User: Acyl carrier proteins hold their phosphopantetheine arm on a conserved serine. That serine sits in the site I am asking about, on an acyl carrier protein from Actinomycetes, and the binder is a 74-residue minibinder.

Target sequence: MKNLGDFLLLVENEIGLSLTPATVGAGFDELPGWDSLHLLTLLTAIERETGQRVPMAQVLEASSLHDIFVLTAPARTAGT

Starting design: NSRKKWIIDVLKAAIRRLKELIKKVGDEEVEEEEEEAEEIEEILEEKEEELSIDELISFTDKIFDAIQKVEKKL

What is the evidence for each mutation's effect?

Advisor: All structures and binding changes here are computed predictions, not laboratory measurements. Each variant is built on the best design so far and compared with it.

User: Val10, in the binder's first helix, rests against target Ser36 and Leu60. What does Val10Asn do?

Advisor: Predicted binding is far weaker, and the binder has no reliable placement on the target. A polar amide probably suits this spot beside a leucine poorly, since burying it costs hydrogen bonds to water. Val10 stays.

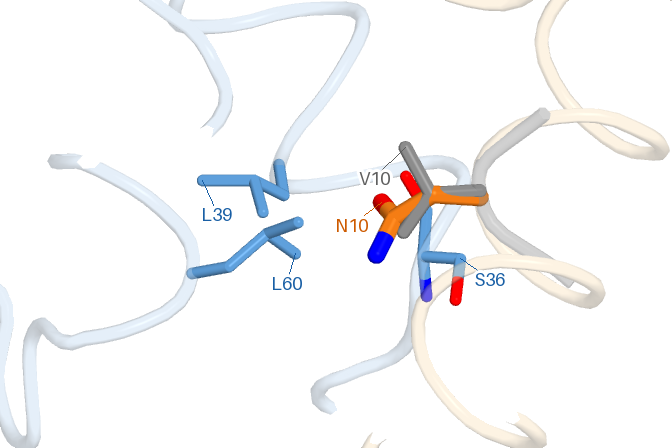
Val10Asn near target Ser36, Leu39 and Leu60, with the old side chain gray, the new one orange and target residues blue. In every panel, a dashed line is a polar contact in that particular model; the text counts only contacts that most of the models share.

User: Binder Asp9 makes a backbone hydrogen bond with target Ser36. How about Asp9Ser?

Advisor: It comes out level in the prediction. Serine keeps that bond and adds another to Ser36, which may merely replace one with water. The mutation is not kept.

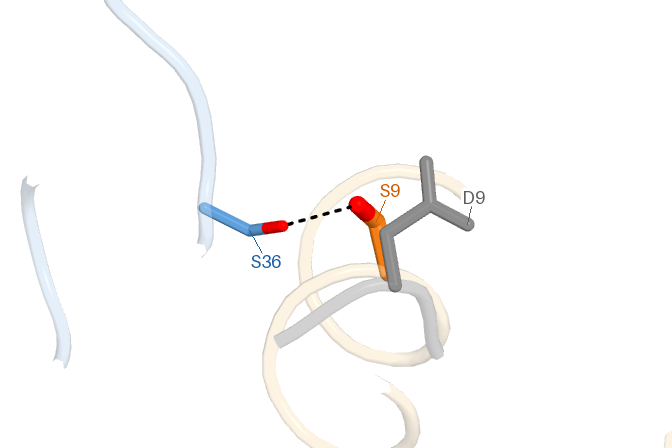
Asp9Ser beside target Ser36.

User: Binder Arg3 only grazes target Ala57, Leu60 and Glu61. What happens with Arg3Leu?

Advisor: The variant falls far behind in the prediction, and no dependable complex emerges. Such light contacts do not explain so large a loss. Arg3 remains.

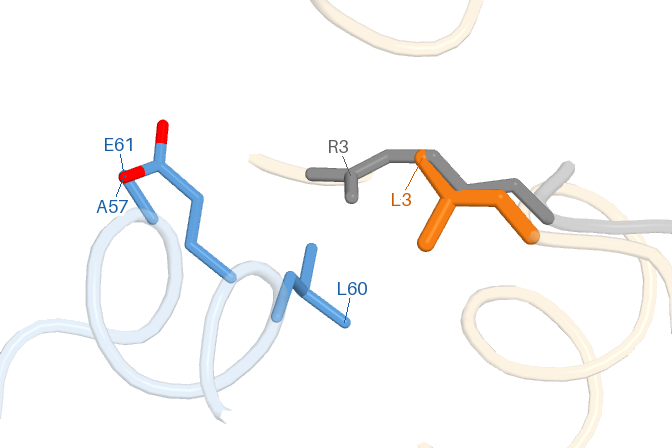
Arg3Leu with target Ala57, Leu60 and Glu61.

User: And Arg3Leu + Ile57Thr? Ile57, in the binder's third helix, lies against target Met56, Ala57 and Leu60.

Advisor: Predicted binding is again far weaker, with no trustworthy arrangement to inspect, so both are dropped. Arg3Leu alone already causes a large loss, which leaves the threonine's effect unknown.

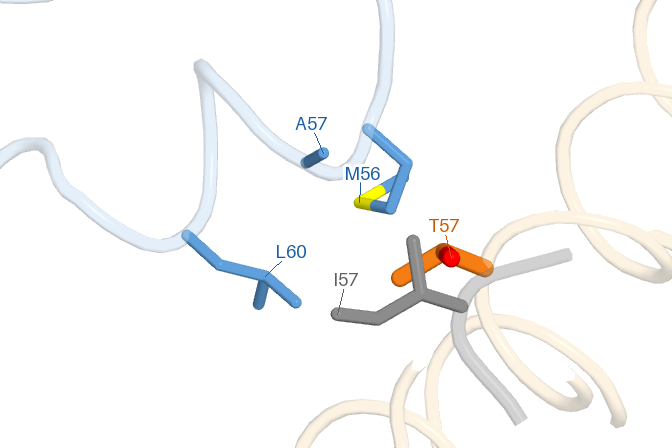
The Ile57Thr half of the pair, with target Met56, Ala57 and Leu60.

User: Binder Thr60 touches target Met56. How does Thr60Val fare?

Advisor: It comes out ahead in the prediction and becomes the best design so far. The valine contacts target Leu60 as well as Met56, and binder Val10 picks up target Leu40. Replacing a hydroxyl with a methyl preserves the shape while likely matching these nonpolar neighbors better.

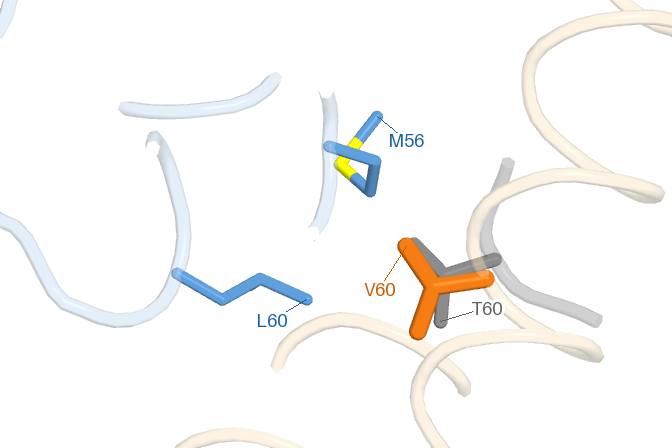
Thr60Val against target Met56 and Leu60.

User: Binder Val10 now meets target Ser36, Leu39, Leu40 and Leu60, while binder Val60 meets target Met56 and Leu60. What about Val10Ser + Val60Lys?

Advisor: The pair lands far behind in the prediction, without a credible binding position. Putting a hydroxyl and a charge against a greasy surface is probably costly, though their shares cannot be separated. Both valines stay.

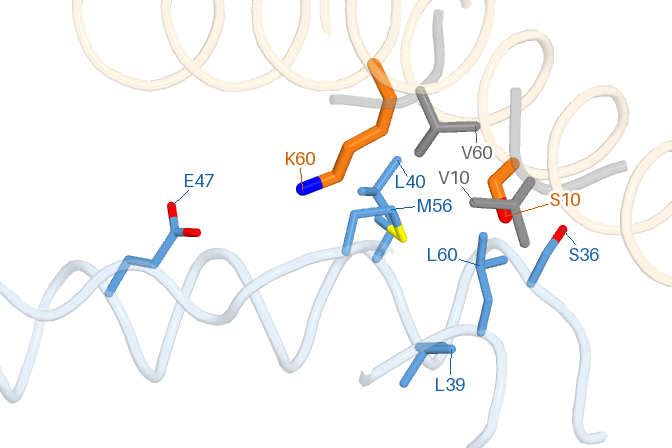
Val10Ser + Val60Lys among target Ser36, Leu39, Leu40, Glu47, Met56 and Leu60.

User: What does Ile57Thr do alone? The binder's isoleucine currently touches target Ala57 and Leu60.

Advisor: Predicted binding is about the same. Threonine holds both contacts and also reaches target Met56, so its branched shape seems an adequate substitute. The design keeps Ile57.

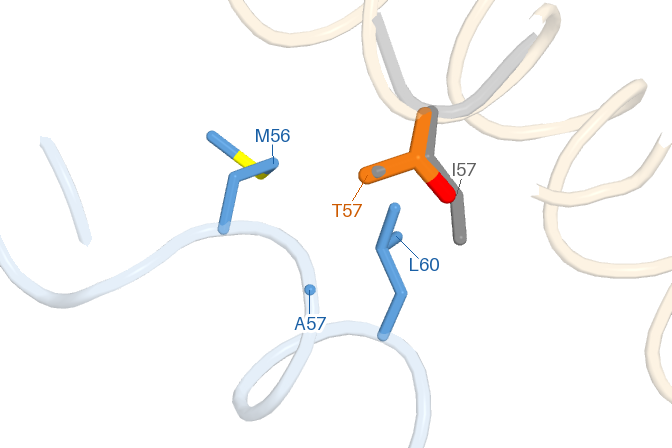
Ile57Thr beside target Met56, Ala57 and Leu60.

User: With Thr60Val in place, binder Arg3 just brushes target Glu61. How does Arg3Leu do here?

Advisor: Predicted binding is much weaker, and the binder's placement is uncertain. The contacts again offer no explanation, and arginine is retained.

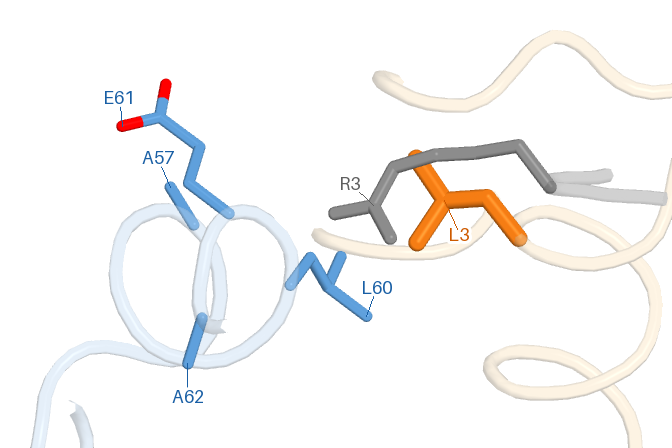
Arg3Leu near target Ala57, Leu60, Glu61 and Ala62.

User: Binder Phe64 lies across target Leu43, Thr44, Arg53 and Met56. What comes of Phe64Ser?

Advisor: It comes out behind in the prediction and is discarded. Serine forms a hydrogen bond to target Arg53, but the ring's packing is gone, and binder Asp61 loses target Met56. A polar bond apparently cannot replace that broad nonpolar contact.

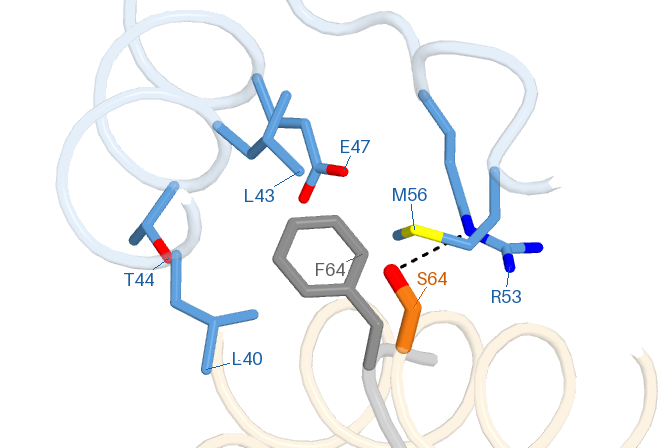
Phe64Ser with target Leu40, Leu43, Thr44, Glu47, Arg53 and Met56.

User: Binder Asp61 touches target Met56 and has a salt bridge and backbone hydrogen bond to target Arg53. With binder Arg3 still skimming target Glu61, what does Arg3Leu + Asp61Glu give?

Advisor: The prediction is essentially unchanged, so neither is adopted. The leucine settles against target Glu61, and the new glutamate keeps Met56 but loses Arg53. Binder Trp6 gains a hydrogen bond to the backbone of target Leu60, while binder Val10 loses target Leu39. Since Arg3Leu alone does so badly in this design, Asp61Glu appears to offset it, perhaps by shifting how the binder sits.

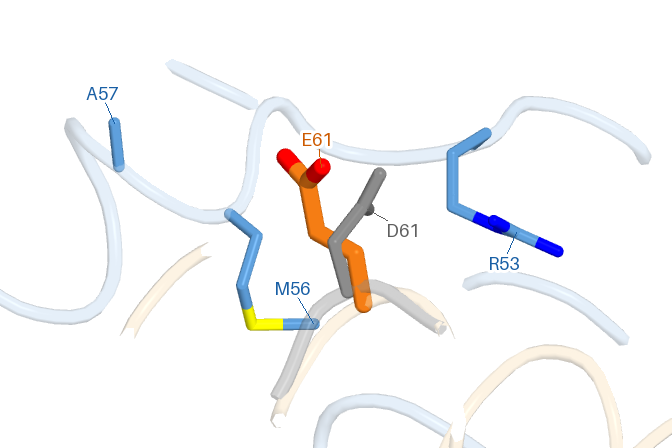
The Asp61Glu half of the pair, with target Arg53, Met56 and Ala57.

User: What if that same arginine, at the fringe of target Glu61, undergoes Arg3Ile?

Advisor: This variant comes out far behind in the prediction, with no convincing complex, and is set aside. Isoleucine behaves as leucine alone does, for reasons the contacts do not reveal.

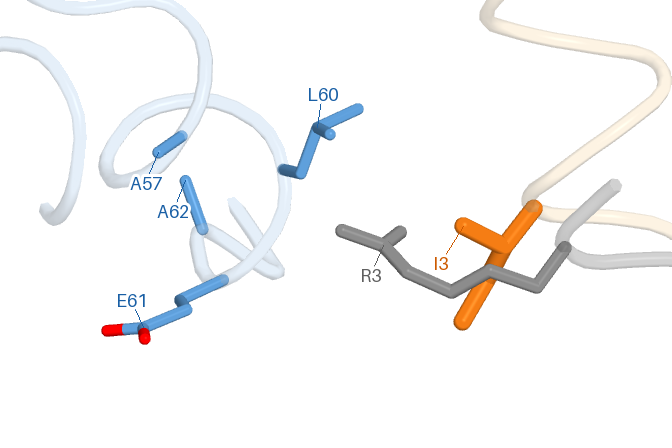
Arg3Ile near target Ala57, Leu60, Glu61 and Ala62.

User: Binder Asp9 has its backbone bond to target Ser36, and binder Gln68 leans on target Glu47. How does Asp9Glu + Gln68Met compare?

Advisor: Predicted binding is stronger, and both join Thr60Val in the best design so far. Glu9 keeps the backbone bond, Met68 covers target Thr44 as well as Glu47, and binder Glu71 regains the salt bridge to target Arg48 seen in the starting design. Methionine's flexible nonpolar chain may fit this helix face better, but neither mutation can be credited alone.

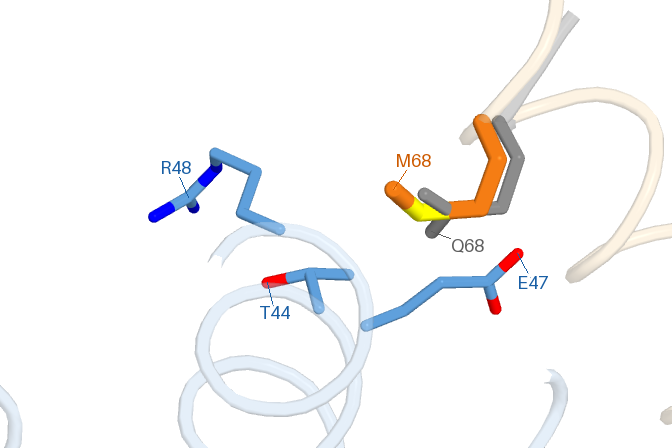
The Gln68Met half of the pair, with target Thr44, Glu47 and Arg48.

User: Ser52, in a binder loop, has no lasting target contact, and binder Ile57 touches target Ala57 and Leu60. What about Ser52Thr + Ile57Thr?

Advisor: Predicted binding hardly moves. Thr52 makes no steady contact either, and Thr57 keeps the isoleucine's partners, again suggesting tolerance there. Neither is carried forward.

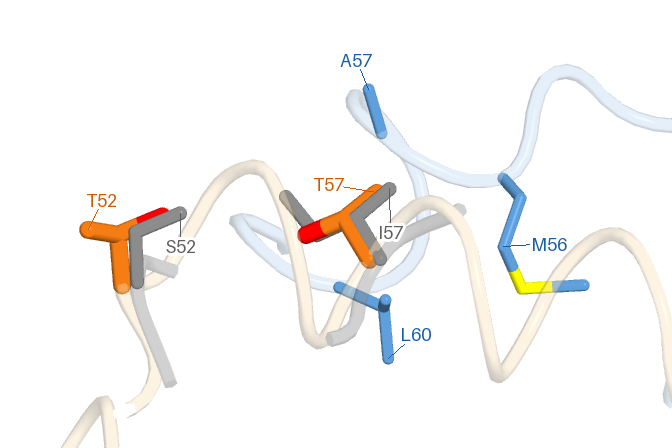
Ser52Thr + Ile57Thr, shown with target Met56, Ala57 and Leu60.

User: Binder Phe64 now covers target Leu40, Leu43, Thr44 and Met56. What does Phe64Ala do?

Advisor: Predicted binding is far weaker. Alanine scarcely reaches target Arg53. Although binder Ile57 gains target Met56, binder Val10 and Val60 both lose target Leu60, and binder Asp61 loses Met56. The ring likely helps seat both helices, and it stays.

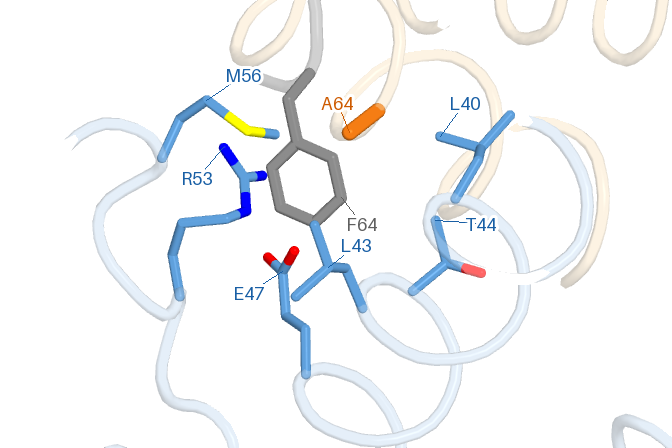
Phe64Ala with target Leu40, Leu43, Thr44, Glu47, Arg53 and Met56.

User: Binder Arg17 rests on target Leu40. How does Arg17Met turn out?

Advisor: It comes out ahead in the prediction and enters the best design so far. Methionine keeps the Leu40 contact, though binder Trp6 loses target Leu39. An uncharged chain probably suits the leucine better. It may also relieve repulsion from target Arg48, which lies near Arg17 in the starting design.

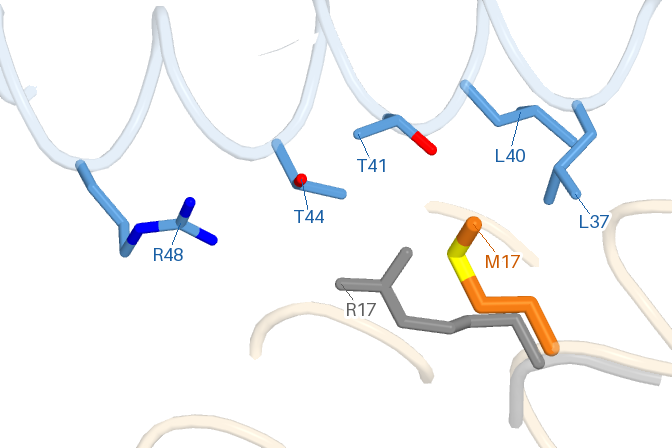
Arg17Met among target Leu37, Leu40, Thr41, Thr44 and Arg48.

User: Binder Ile67 makes only glancing contact with target Thr44. What follows from Ile67Glu?

Advisor: Predicted binding is weaker, so isoleucine remains. Glutamate touches Thr44 just as lightly. Elsewhere, binder Trp6 and Met17 gain target Leu39 and Leu37 respectively, and binder Asp61 gains a backbone hydrogen bond to target Arg53. These gains do not explain the loss, though a charge beside the nonpolar interface may be unfavorable.

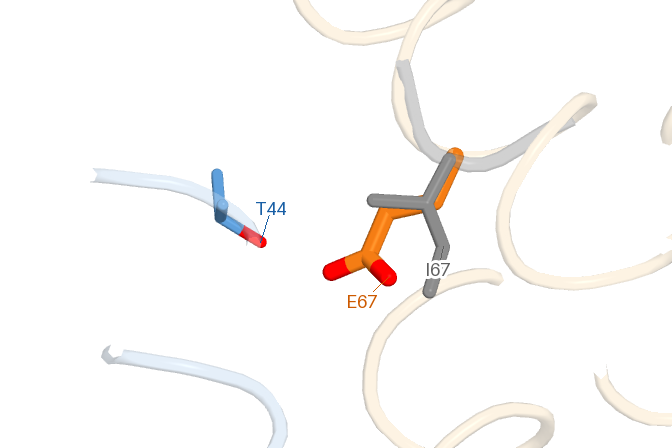
Ile67Glu beside target Thr44.

User: Binder Asp61 now touches only target Met56. What about Asp61Glu by itself?

Advisor: The two designs are about even in the prediction. Glutamate keeps that contact, and binder Glu71 adds packing against target Arg48. Either acid seems to fit, and aspartate stays.

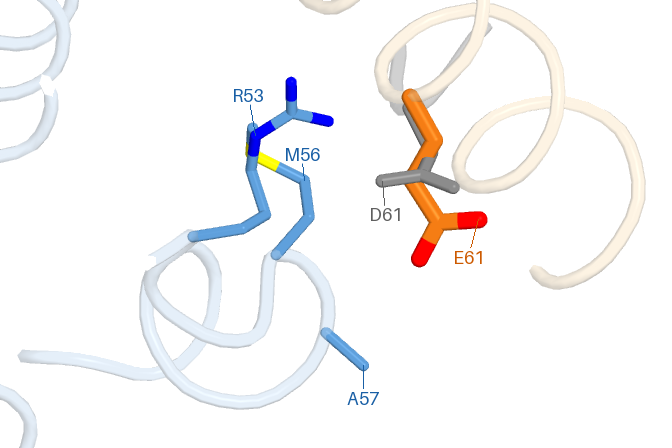
Asp61Glu near target Arg53, Met56 and Ala57.

User: In the best design so far, binder Arg3 lies against target Glu61. What does Arg3Leu do in this setting?

Advisor: Predicted binding holds steady. Leucine takes over the Glu61 contact, and binder Trp6 recovers target Leu39. Perhaps the improved interface depends less on the arginine, but leucine brings no gain and is not kept.

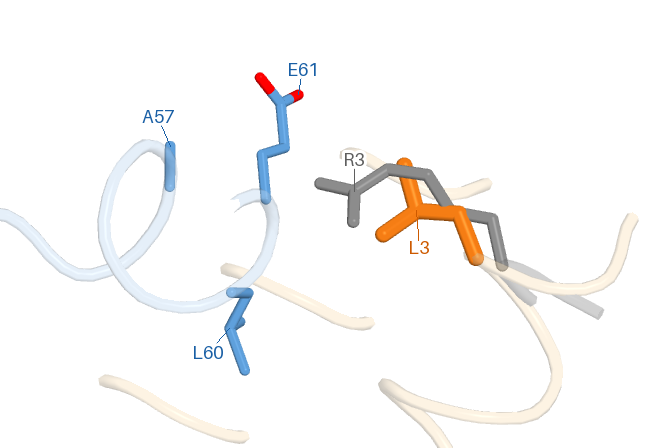
Arg3Leu alongside target Ala57, Leu60 and Glu61.

User: Binder Glu71 forms a salt bridge with target Arg48. And Glu71Leu?

Advisor: It comes out neither ahead nor behind in the prediction. Leucine gives up the bridge and rests on target Thr44, plausibly an even trade. Glu71 stays.

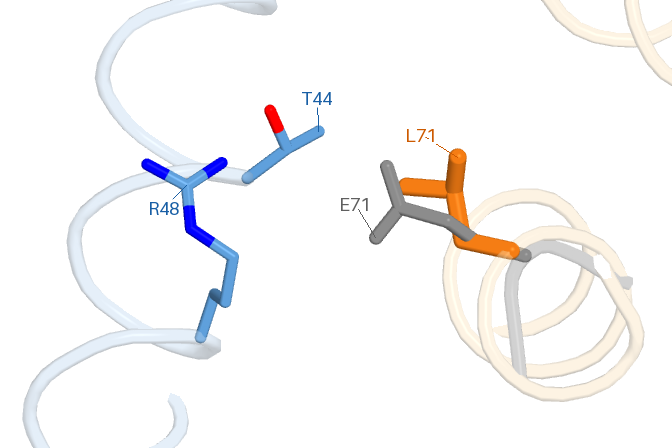
Glu71Leu with target Thr44 and Arg48.

User: Which design is best overall?

Advisor: It is Asp9Glu + Arg17Met + Thr60Val + Gln68Met. Its predicted binding is far stronger than the starting design's, and its interface is modelled with confidence.

Final sequence: NSRKKWIIEVLKAAIRMLKELIKKVGDEEVEEEEEEAEEIEEILEEKEEELSIDELISFVDKIFDAIMKVEKKL

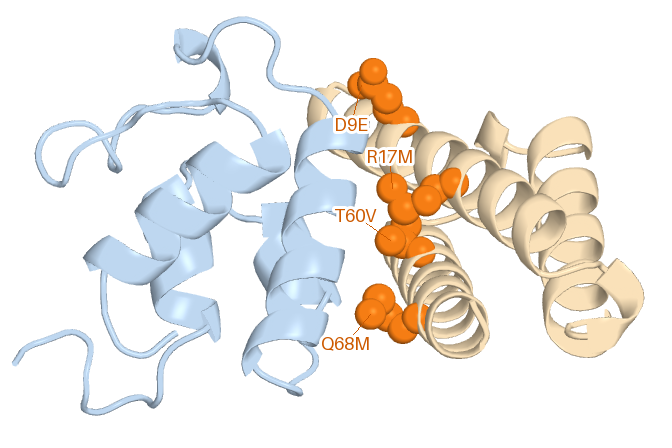
The whole final complex, with the target pale blue, the binder pale orange and side chains that differ from the start as orange spheres.

User: What does this target want from a binder?

Advisor: The predictions favor a nonpolar face, spread over two helices, against target Leu40, Leu43, Met56 and Leu60. On the binder, that means a large ring at position 64, compact hydrophobic side chains such as valine at 10 and 60, and methionine over arginine at 17. Methionine at 68, across target Thr44 and Glu47, is favored together with glutamate at 9, though their separate worth is unknown.

Around that center, binder Trp6 covers target Asp35 and Ser36, and binder Asp65 pairs with target Arg53, but no variant tests either. The predictions tolerate serine at binder position 9, threonine at 57, glutamate at 61 and leucine at 71, so adding a hydrogen bond or removing a salt bridge need not matter.

They disfavor shrinking binder Phe64, placing polar or charged groups at the central valines, and putting glutamate at 67. Binder Arg3 is also safest left alone: despite its modest contacts, a hydrophobic replacement sharply weakens predicted binding in some designs and improves it in none.